Mutating a minibinder against an Ig-like domain-containing protein from Entelegynae

Target sequence: MPFSVRPVIEPFHLPPSVQMGQRLSITCTVVKGDPPISLRWLRDERDLPKDGDVRIHNLADYSSTLLFDPVKPEHRANYTCVASNEAGSERHSAAMVIHGMHTTTT

Starting sequence of the 90-residue binder: DDELEDAMIIIEDLLPSNRSPRTRVRLIEALLAEFSRRSSPAERRELYRYLRRELREMKRQARDPEARRFLARVDAILDRYLEDAEEEEQ

Co-folded model of the target and the binder:
């Protein structure tokens, strides 16, 4: 039985600083890999909340988009796209860094 | 409930992205196909008018033959979807 080609995610990026109230999306796209391919999102290594205000739009079997409208302070996180098929999985992450949000040490 | 606004936001991010032109064309086509299934002819026409306006802006700046080919491919896809919307209204 031949081994399938595992998924390859085209790298995606977020702006280095995102403004609260801004609208934006992140699109994860698989450019290689044998179907069937599954895509899912993690927020800080945990499943993305189902009832959150971040919307998911699947644009085909090979692409998934997170939509932030608007960006809020609680969206500050590391977002990971996980693509999986019979051969394995691949991940790609982008950090949302919101302008003016810094950890304050006391 | 604002499928149209969501589609516009996604287009705003995809069109100028550093992704390969082939990937951008595939994603835009997938978006338009998905949006067409869920929207009225009026909503589709509004999205297509918005996308046409964005393409016009990009065409004014395009110097590179690959960029021009990308924009022409998106225009051709859009022409097909616009024609379908007009037929549904008749």
């Amino acid at each position: 039985m031949p081994f399938s080609v595992r998924p390859v995610i085209e790298p995606f990026h977020l702006p280095p600083s995102v403004q609260m109230g801004q609208r934006l999306s992140i699109t994860c796209t698989v450019v290689k890999g044998d179907p069937p391919i599954s895509l899912r999102w993690l927020r800080d290594e945990r499943d993305l909340p189902k009832d959150g205000d971040v919307r998911i739009h699947n644009l085909a079997d090979y692409s998934s988009t997170l939509l932030f409208d608007p960006v809020k302070p609680e969206h500050r996180a590391n977002y990971t796209c996980v693509a999986s098929n019979e051969a394995g999985s691949e991940r790609h992450s982008a950090a949302m860094v919101i302008h003016g949000m810094h950890t304050t040490t006391t | 409930d604002d499928e149209l606004e969501d589609a516009m936001i996604i287009i705003e991010d995809l069109l100028p992205s550093n992704r390969s032109p082939r990937t951008r064309v595939r994603l835009i086509e997938a978006l338009l196909a998905e949006f067409s299934r869920r929207s009225s002819p009026a909503e589709r026409r509004e999205l297509y008018r918005y996308l046409r306006r964005e393409l016009r802006e990009m065409k004014r700046q395009a110097r590179d033959p690959e960029a021009r080919r990308f924009l022409a491919r998106v225009d051709a896809i859009l022409d097909r979807y616009l024609e379908d919307a007009e037929e549904e209204e008749q």

All structures and outcomes described here were predicted by computation, and no affinity was measured.

Round 1. The starting design was the first template, the best design so far against which a variant was judged. Asp2→Arg changed a helix 1 residue with no steady target contact. The variant came out ahead in the prediction and became the template. Arg2 packed against target Arg55 despite their like charges, and binder Glu12 gained a salt bridge to target Arg23. These additions may have outweighed the repulsion.

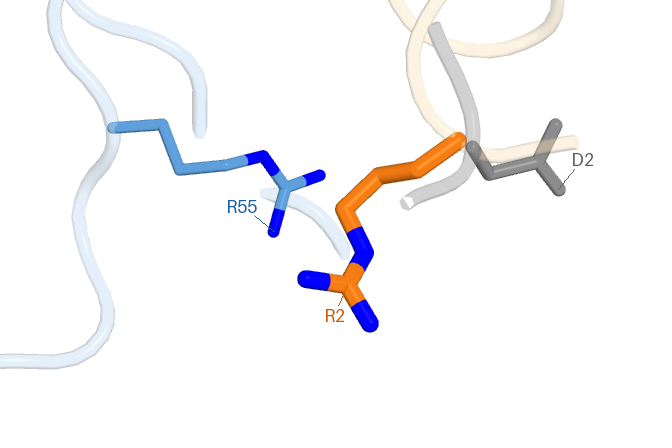
Asp2→Arg beside target Arg55, with the old side chain gray, the new one orange and target residues blue. The close-ups each come from a single predicted structure, whose polar contacts are dashed; some don't hold up in repeat predictions, and the text doesn't count them.

Round 2. Ile9→Phe enlarged a helix 1 side chain that lay against target Arg23, Leu24, Leu67 and Asp69. Predicted affinity was about the same, and the template stood. Phe9 kept much of that packing, exchanging Asp69 for Ser25, which suggested that the patch had room for an aromatic ring.

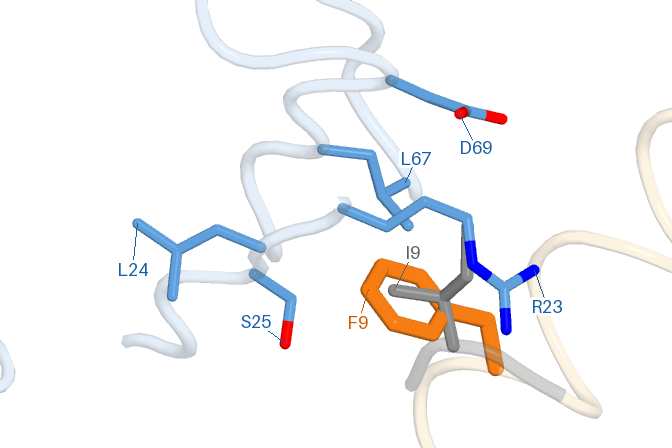
Ile9→Phe with target Arg23, Leu24, Ser25, Leu67 and Asp69.

Round 3. Glu3→His, Asp13→Ile and Thr23→Lys were made together. In helix 1, Glu3 had grazed target His57, and Asp13 had hydrogen-bonded to the backbone and side chain of target Ser25. Thr23, in helix 2, had hydrogen-bonded to target Glu10. The variant came out far behind in the prediction and was dropped. It could not be placed reliably on the target. Isoleucine lacks a polar group to offer Ser25, but no single mutation could be blamed from this round.

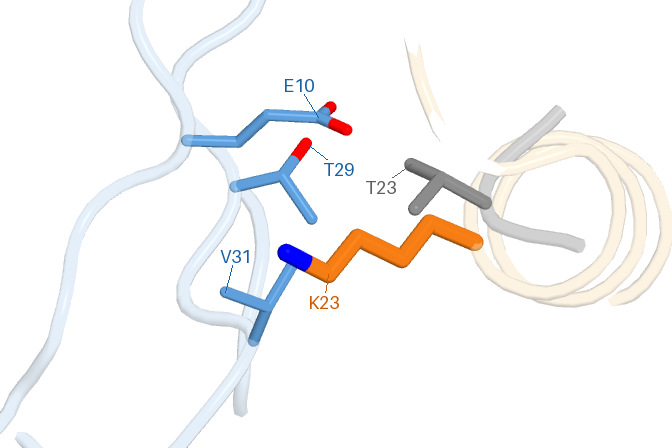
Thr23→Lys, laid onto the template's pose, with target Glu10, Thr29 and Val31.

Round 4. Asp6→Ser removed a helix 1 carboxylate that formed a salt bridge with target Arg55 and a hydrogen bond with His57, beside packing on Leu67. The variant was predicted to bind much more weakly and was discarded. Ser6 held only a hydrogen bond to Arg55, and binder Arg2 lost its packing there. The negative charge had probably anchored this end of the helix and made the neighboring arginines compatible.

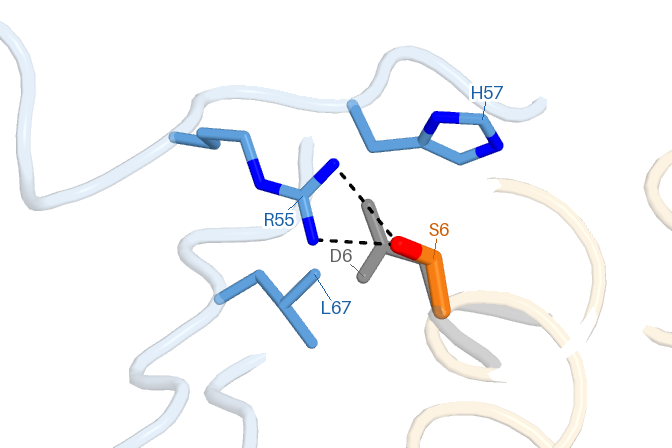
Asp6→Ser with target Arg55, His57 and Leu67.

Round 5. Ile9→Glu put a charge where isoleucine had covered target Leu24 and Leu67, between Arg23 and Asp69. The predicted effect was strongly negative, so the template kept Ile9. Glu9 still touched Arg23 and Leu67 but formed no salt bridge and lost Leu24. Since phenylalanine had been tolerated, this position seemed to need a hydrophobic side chain more than one exact shape.

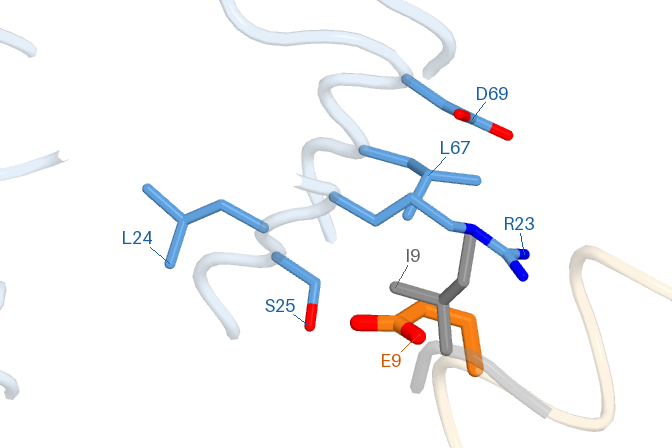
Ile9→Glu with target Arg23, Leu24, Ser25, Leu67 and Asp69.

Round 6. Ala30→Trp replaced a small helix 2 residue resting on target Leu59. Predicted affinity was much lower, and the mutation was not kept. Trp30 reached target Ala60 as well, but binder Ile9 and Ile10 lost contact with target Leu24 and Leu67, respectively. The bulky ring may have pushed the binder out of its close fit.

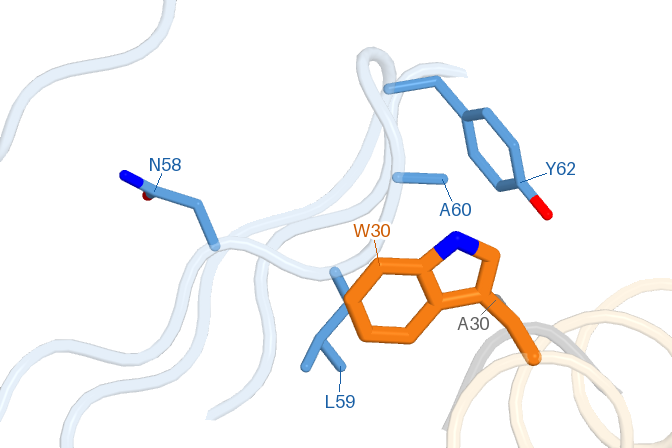
Ala30→Trp with target Asn58, Leu59, Ala60 and Tyr62.

Round 7. Asp13→Pro altered the helix 1 residue hydrogen-bonded to target Ser25. In the prediction this variant came out far behind, leaving the template unchanged. Pro13 scarcely reached Ser25. Proline has neither a polar side chain nor a backbone NH, so it probably both removed an attachment to the target strand and strained the helix.

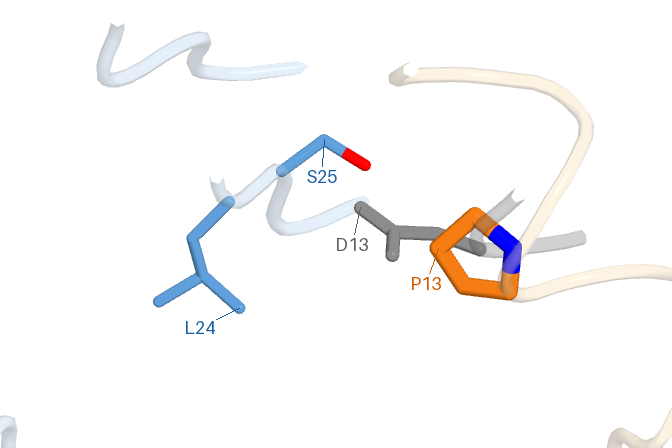
Asp13→Pro with target Leu24 and Ser25.

Round 8. Asp6→Glu, Asp13→Asn and Leu14→Gln were combined in helix 1. Asp6 had paired with target Arg55, Asp13 had bonded to Ser25, and Leu14 had just brushed Thr27. The predicted effect was strongly negative, and all were discarded. The model found no dependable arrangement of the complex, so contacts could not explain the loss, although the first two mutations were chemically conservative.

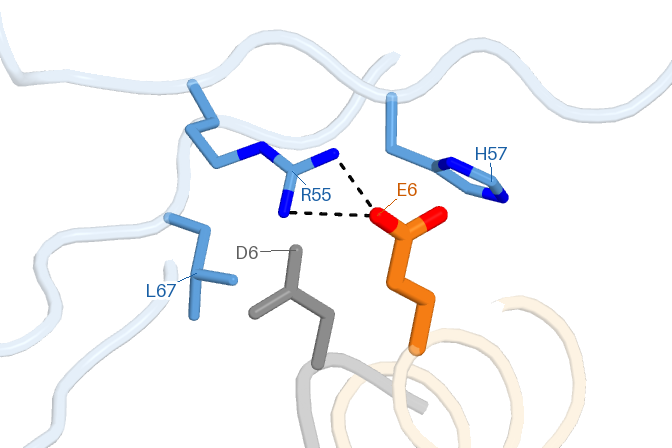
Asp6→Glu with target Arg55, His57 and Leu67.

Round 9. Leu14→Tyr enlarged the helix 1 residue that only lightly touched target Thr27. The variant was predicted to bind far more weakly and was set aside. Tyr14 packed on target Thr27 and Leu59 and hydrogen-bonded to Thr65, but binder Glu5 lost its salt bridge to target Arg23 and binder Ile10 left Leu67. As with Trp30, making room for a large ring apparently cost more than its contacts returned.

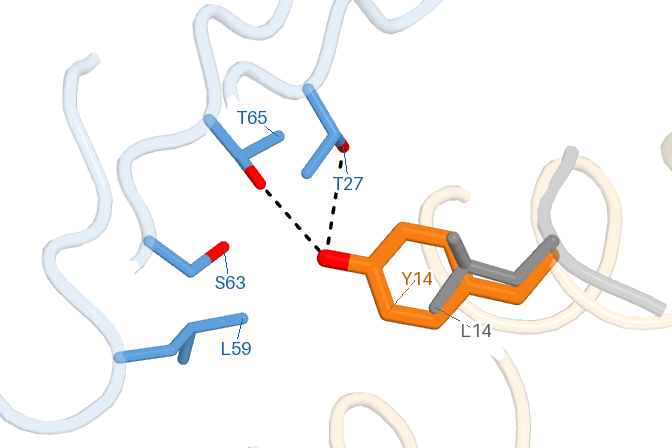
Leu14→Tyr with target Thr27, Leu59, Ser63 and Thr65.

Round 10. Ile10→Tyr, Glu12→Gln and Arg19→Leu were introduced together. Ile10 had packed on target His57, Thr65 and Leu67, and Glu12 had paired with Arg23. Arg19, in the loop after helix 1, had formed a salt bridge with target Glu10 and a hydrogen bond to the Thr27 backbone. Predicted affinity was far lower, and the template stayed. No trustworthy complex emerged. Crowding at position 10 and lost polar contacts were both plausible causes, but could not be separated.

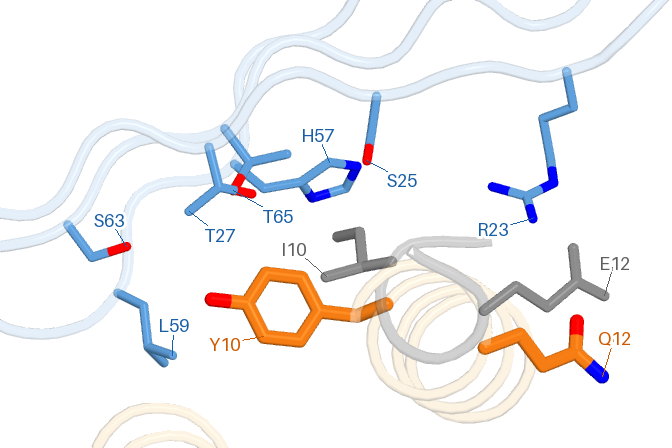
Ile10→Tyr and Glu12→Gln with target Arg23, Ser25, Thr27, His57, Leu59, Ser63 and Thr65.

Round 11. Asp13→Tyr put an aromatic residue in place of the binder's hydrogen-bonding partner for target Ser25. The predicted effect was roughly neutral, and Asp13 was retained. Tyr13 instead bonded to the backbone of target Arg23 and packed on Leu24. The Ser25 bonds were thus replaceable, perhaps because tyrosine, unlike proline, supplied another attachment while preserving the helix.

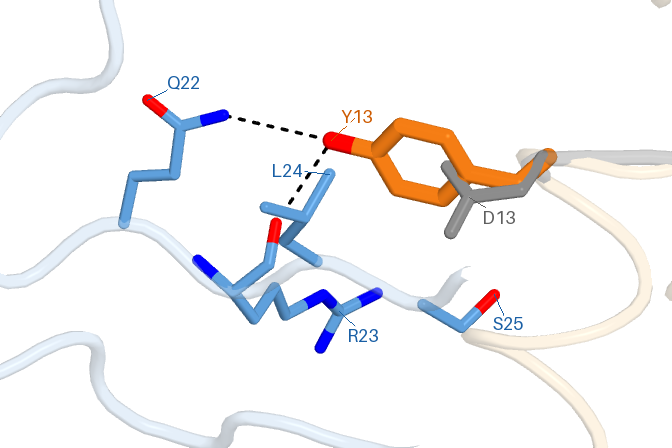
Asp13→Tyr with target Gln22, Arg23, Leu24 and Ser25.

Round 12. Leu27→Lys added a charge to a helix 2 position that packed on target Thr27 and Thr29. The variant came out far behind in the prediction and was dropped. Its position on the target was too uncertain to assign contacts. A likely reason was the cost of burying lysine against an uncharged surface.

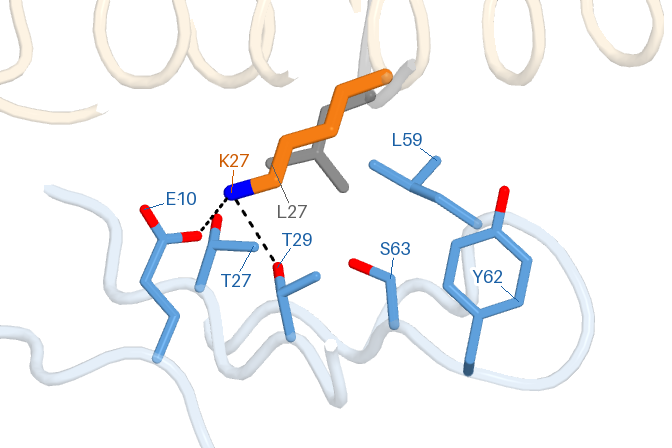
Leu27→Lys with target Glu10, Thr27, Thr29, Leu59, Tyr62 and Ser63.

Round 13. Arg19→Gln removed the charge from the loop residue that paired with target Glu10 and bonded to the Thr27 backbone. Predicted affinity was higher, and this variant became the template. Gln19 kept the backbone bond and gave up the salt bridge, while binder Ser20 gained hydrogen bonds to Glu10 through both backbone and side chain. The shorter residue may have let the loop settle more favorably. Binder Asp6 lost its hold on target His57, suggesting that its Arg55 contact mattered more.

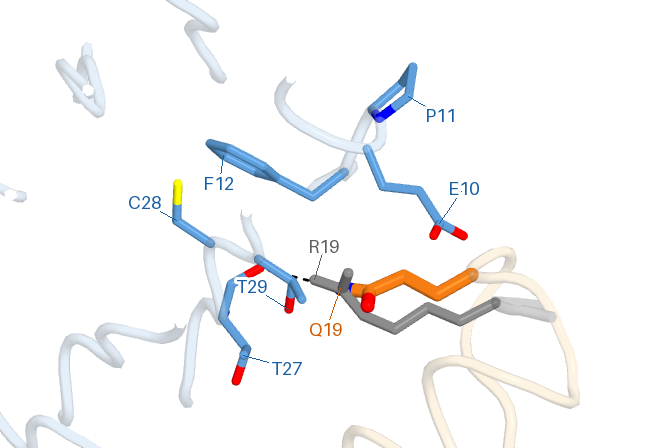
Arg19→Gln with target Glu10, Pro11, Phe12, Thr27, Cys28 and Thr29.

Round 14. Ile10→His, Ser20→Tyr and Glu34→Gln were combined. Ile10 had packed on target His57, Thr65 and Leu67, Ser20 had bonded to Glu10, and Glu34, in helix 2, had bonded to His57 and touched Leu59. The variant was predicted to bind much more weakly and was not adopted. The binder shifted: His10 bonded to target His57, Ser63 and Thr65 but left Leu67, Tyr20 abandoned Glu10 for Val31, and Gln34 bonded to the Asn58 backbone. The new contacts apparently did not repay the displaced ones, though individual effects were unresolved.

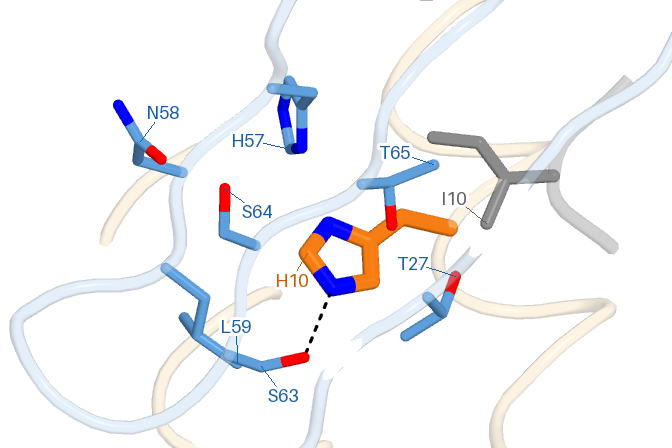
Ile10→His with target Thr27, His57, Asn58, Leu59, Ser63, Ser64 and Thr65.

Round 15. Ile10→Leu, Leu27→Met and Leu31→Ile exchanged hydrophobic residues. Ile10 had covered target His57, Thr65 and Leu67, while in helix 2 Leu27 had touched Thr29 and Leu31 had touched His57. The combined predicted effect was strongly negative, and the template stood. Leu10 lost target Leu67, Met27 moved to Thr27 and Ser63, and Ile31 moved to Leu59. Hydrophobicity alone was not enough, and shape probably mattered somewhere in this group.

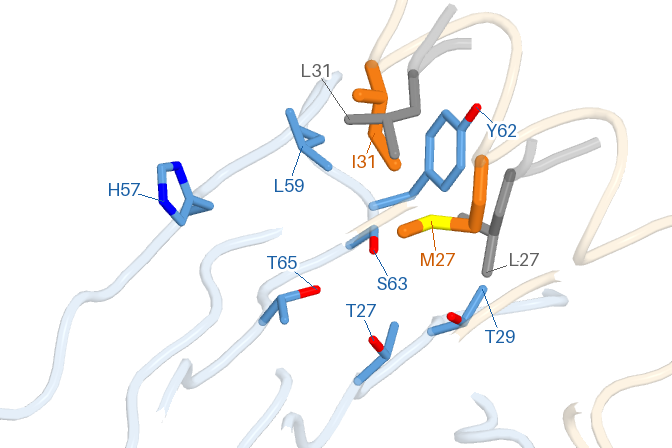
Leu27→Met and Leu31→Ile with target Thr27, Thr29, His57, Leu59, Tyr62, Ser63 and Thr65.

Round 16. Leu31→Ala shortened the helix 2 side chain lying on target His57. It came out behind in the prediction, so Leu31 stayed. Ala31 touched target Leu59 instead, and binder Ile10 lost contact with Leu67. Leucine probably filled this space better and helped support the neighboring helix.

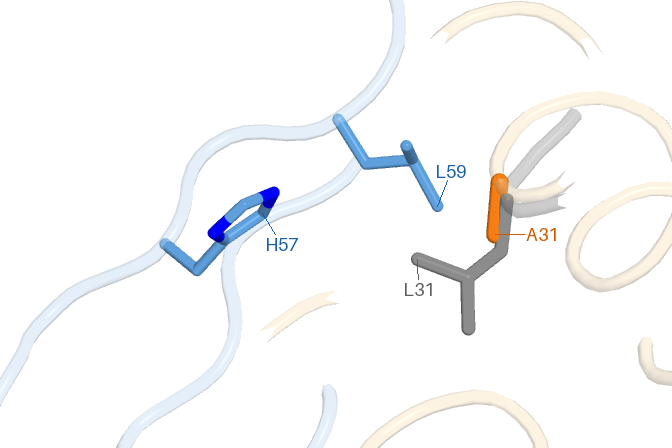
Leu31→Ala with target His57 and Leu59.

Round 17. Thr23→Lys was now made alone, at the helix 2 residue that hydrogen-bonded to target Glu10 and packed on Thr29. Predicted affinity was much lower, and threonine was kept. Lys23 formed a salt bridge with Glu10, but binder Ser20 lost its bonds to that residue and Gln19 lost its bond to the target Thr27 backbone. The long side chain seemed to disrupt the loop's network, and may also have contributed in round 3.

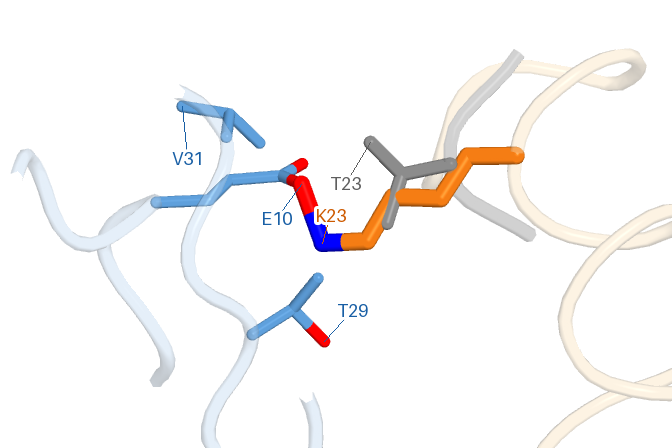
Thr23→Lys with target Glu10, Thr29 and Val31.

Round 18. Asp13→Ser, Glu34→Gln and Pro41→Leu were made together. Asp13 had bonded to target Ser25, Glu34 had contacted His57 and Leu59, and Pro41, in helix 3, had made no steady target contact. The variant was predicted to bind more tightly and became the template. Ser13 preserved the Ser25 bonds, Gln34 bonded to target His57 and the Asn58 backbone, and Leu41 remained off the interface. Binder Ile10 and Leu27 gained packing on target Leu59, although Gln19 lost its backbone bond. Closer packing may have helped, but no mutation could be credited alone.

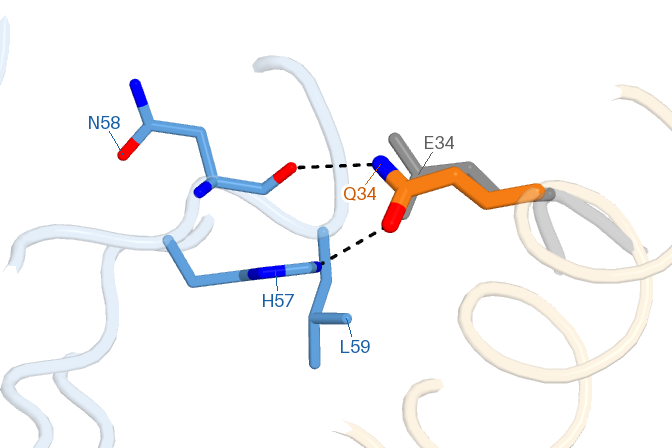
Glu34→Gln with target His57, Asn58 and Leu59.

The best design overall carried Asp2→Arg, Asp13→Ser, Arg19→Gln, Glu34→Gln and Pro41→Leu. It came out far ahead of the starting design in the prediction, with a confidently modelled interface.

Final sequence: DRELEDAMIIIESLLPSNQSPRTRVRLIEALLAQFSRRSSLAERRELYRYLRRELREMKRQARDPEARRFLARVDAILDRYLEDAEEEEQ

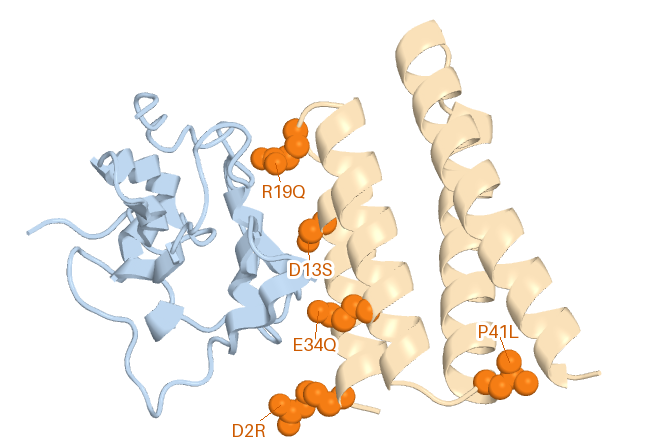
The final complex, with the target pale blue, the binder pale orange and side chains that differ from the start as orange spheres.

The predictions favored a closely fitted hydrophobic center over target Leu24, Leu59, Thr65 and Leu67. On the binder, this meant isoleucine or phenylalanine at position 9, a small residue at 30 and leucine at 27 and 31, together with Ile10, which was only ever changed in combination. Around that center, they favored Asp6 facing target Arg55 with Arg2 alongside, and the best design paired binder Glu5 and Glu12 with target Arg23. Binder position 13 accepted side chains able to hydrogen-bond to the nearby target strand, and Gln34 bonded to target His57 and Asn58. Near target Glu10, the neutral polar binder residues Gln19, Ser20 and Thr23 were preferred to a salt bridge from position 19 or 23. The predictions disfavored charge at binder positions 9 and 27, large rings at 14 and 30, proline at 13 and loss of the carboxylate at 6.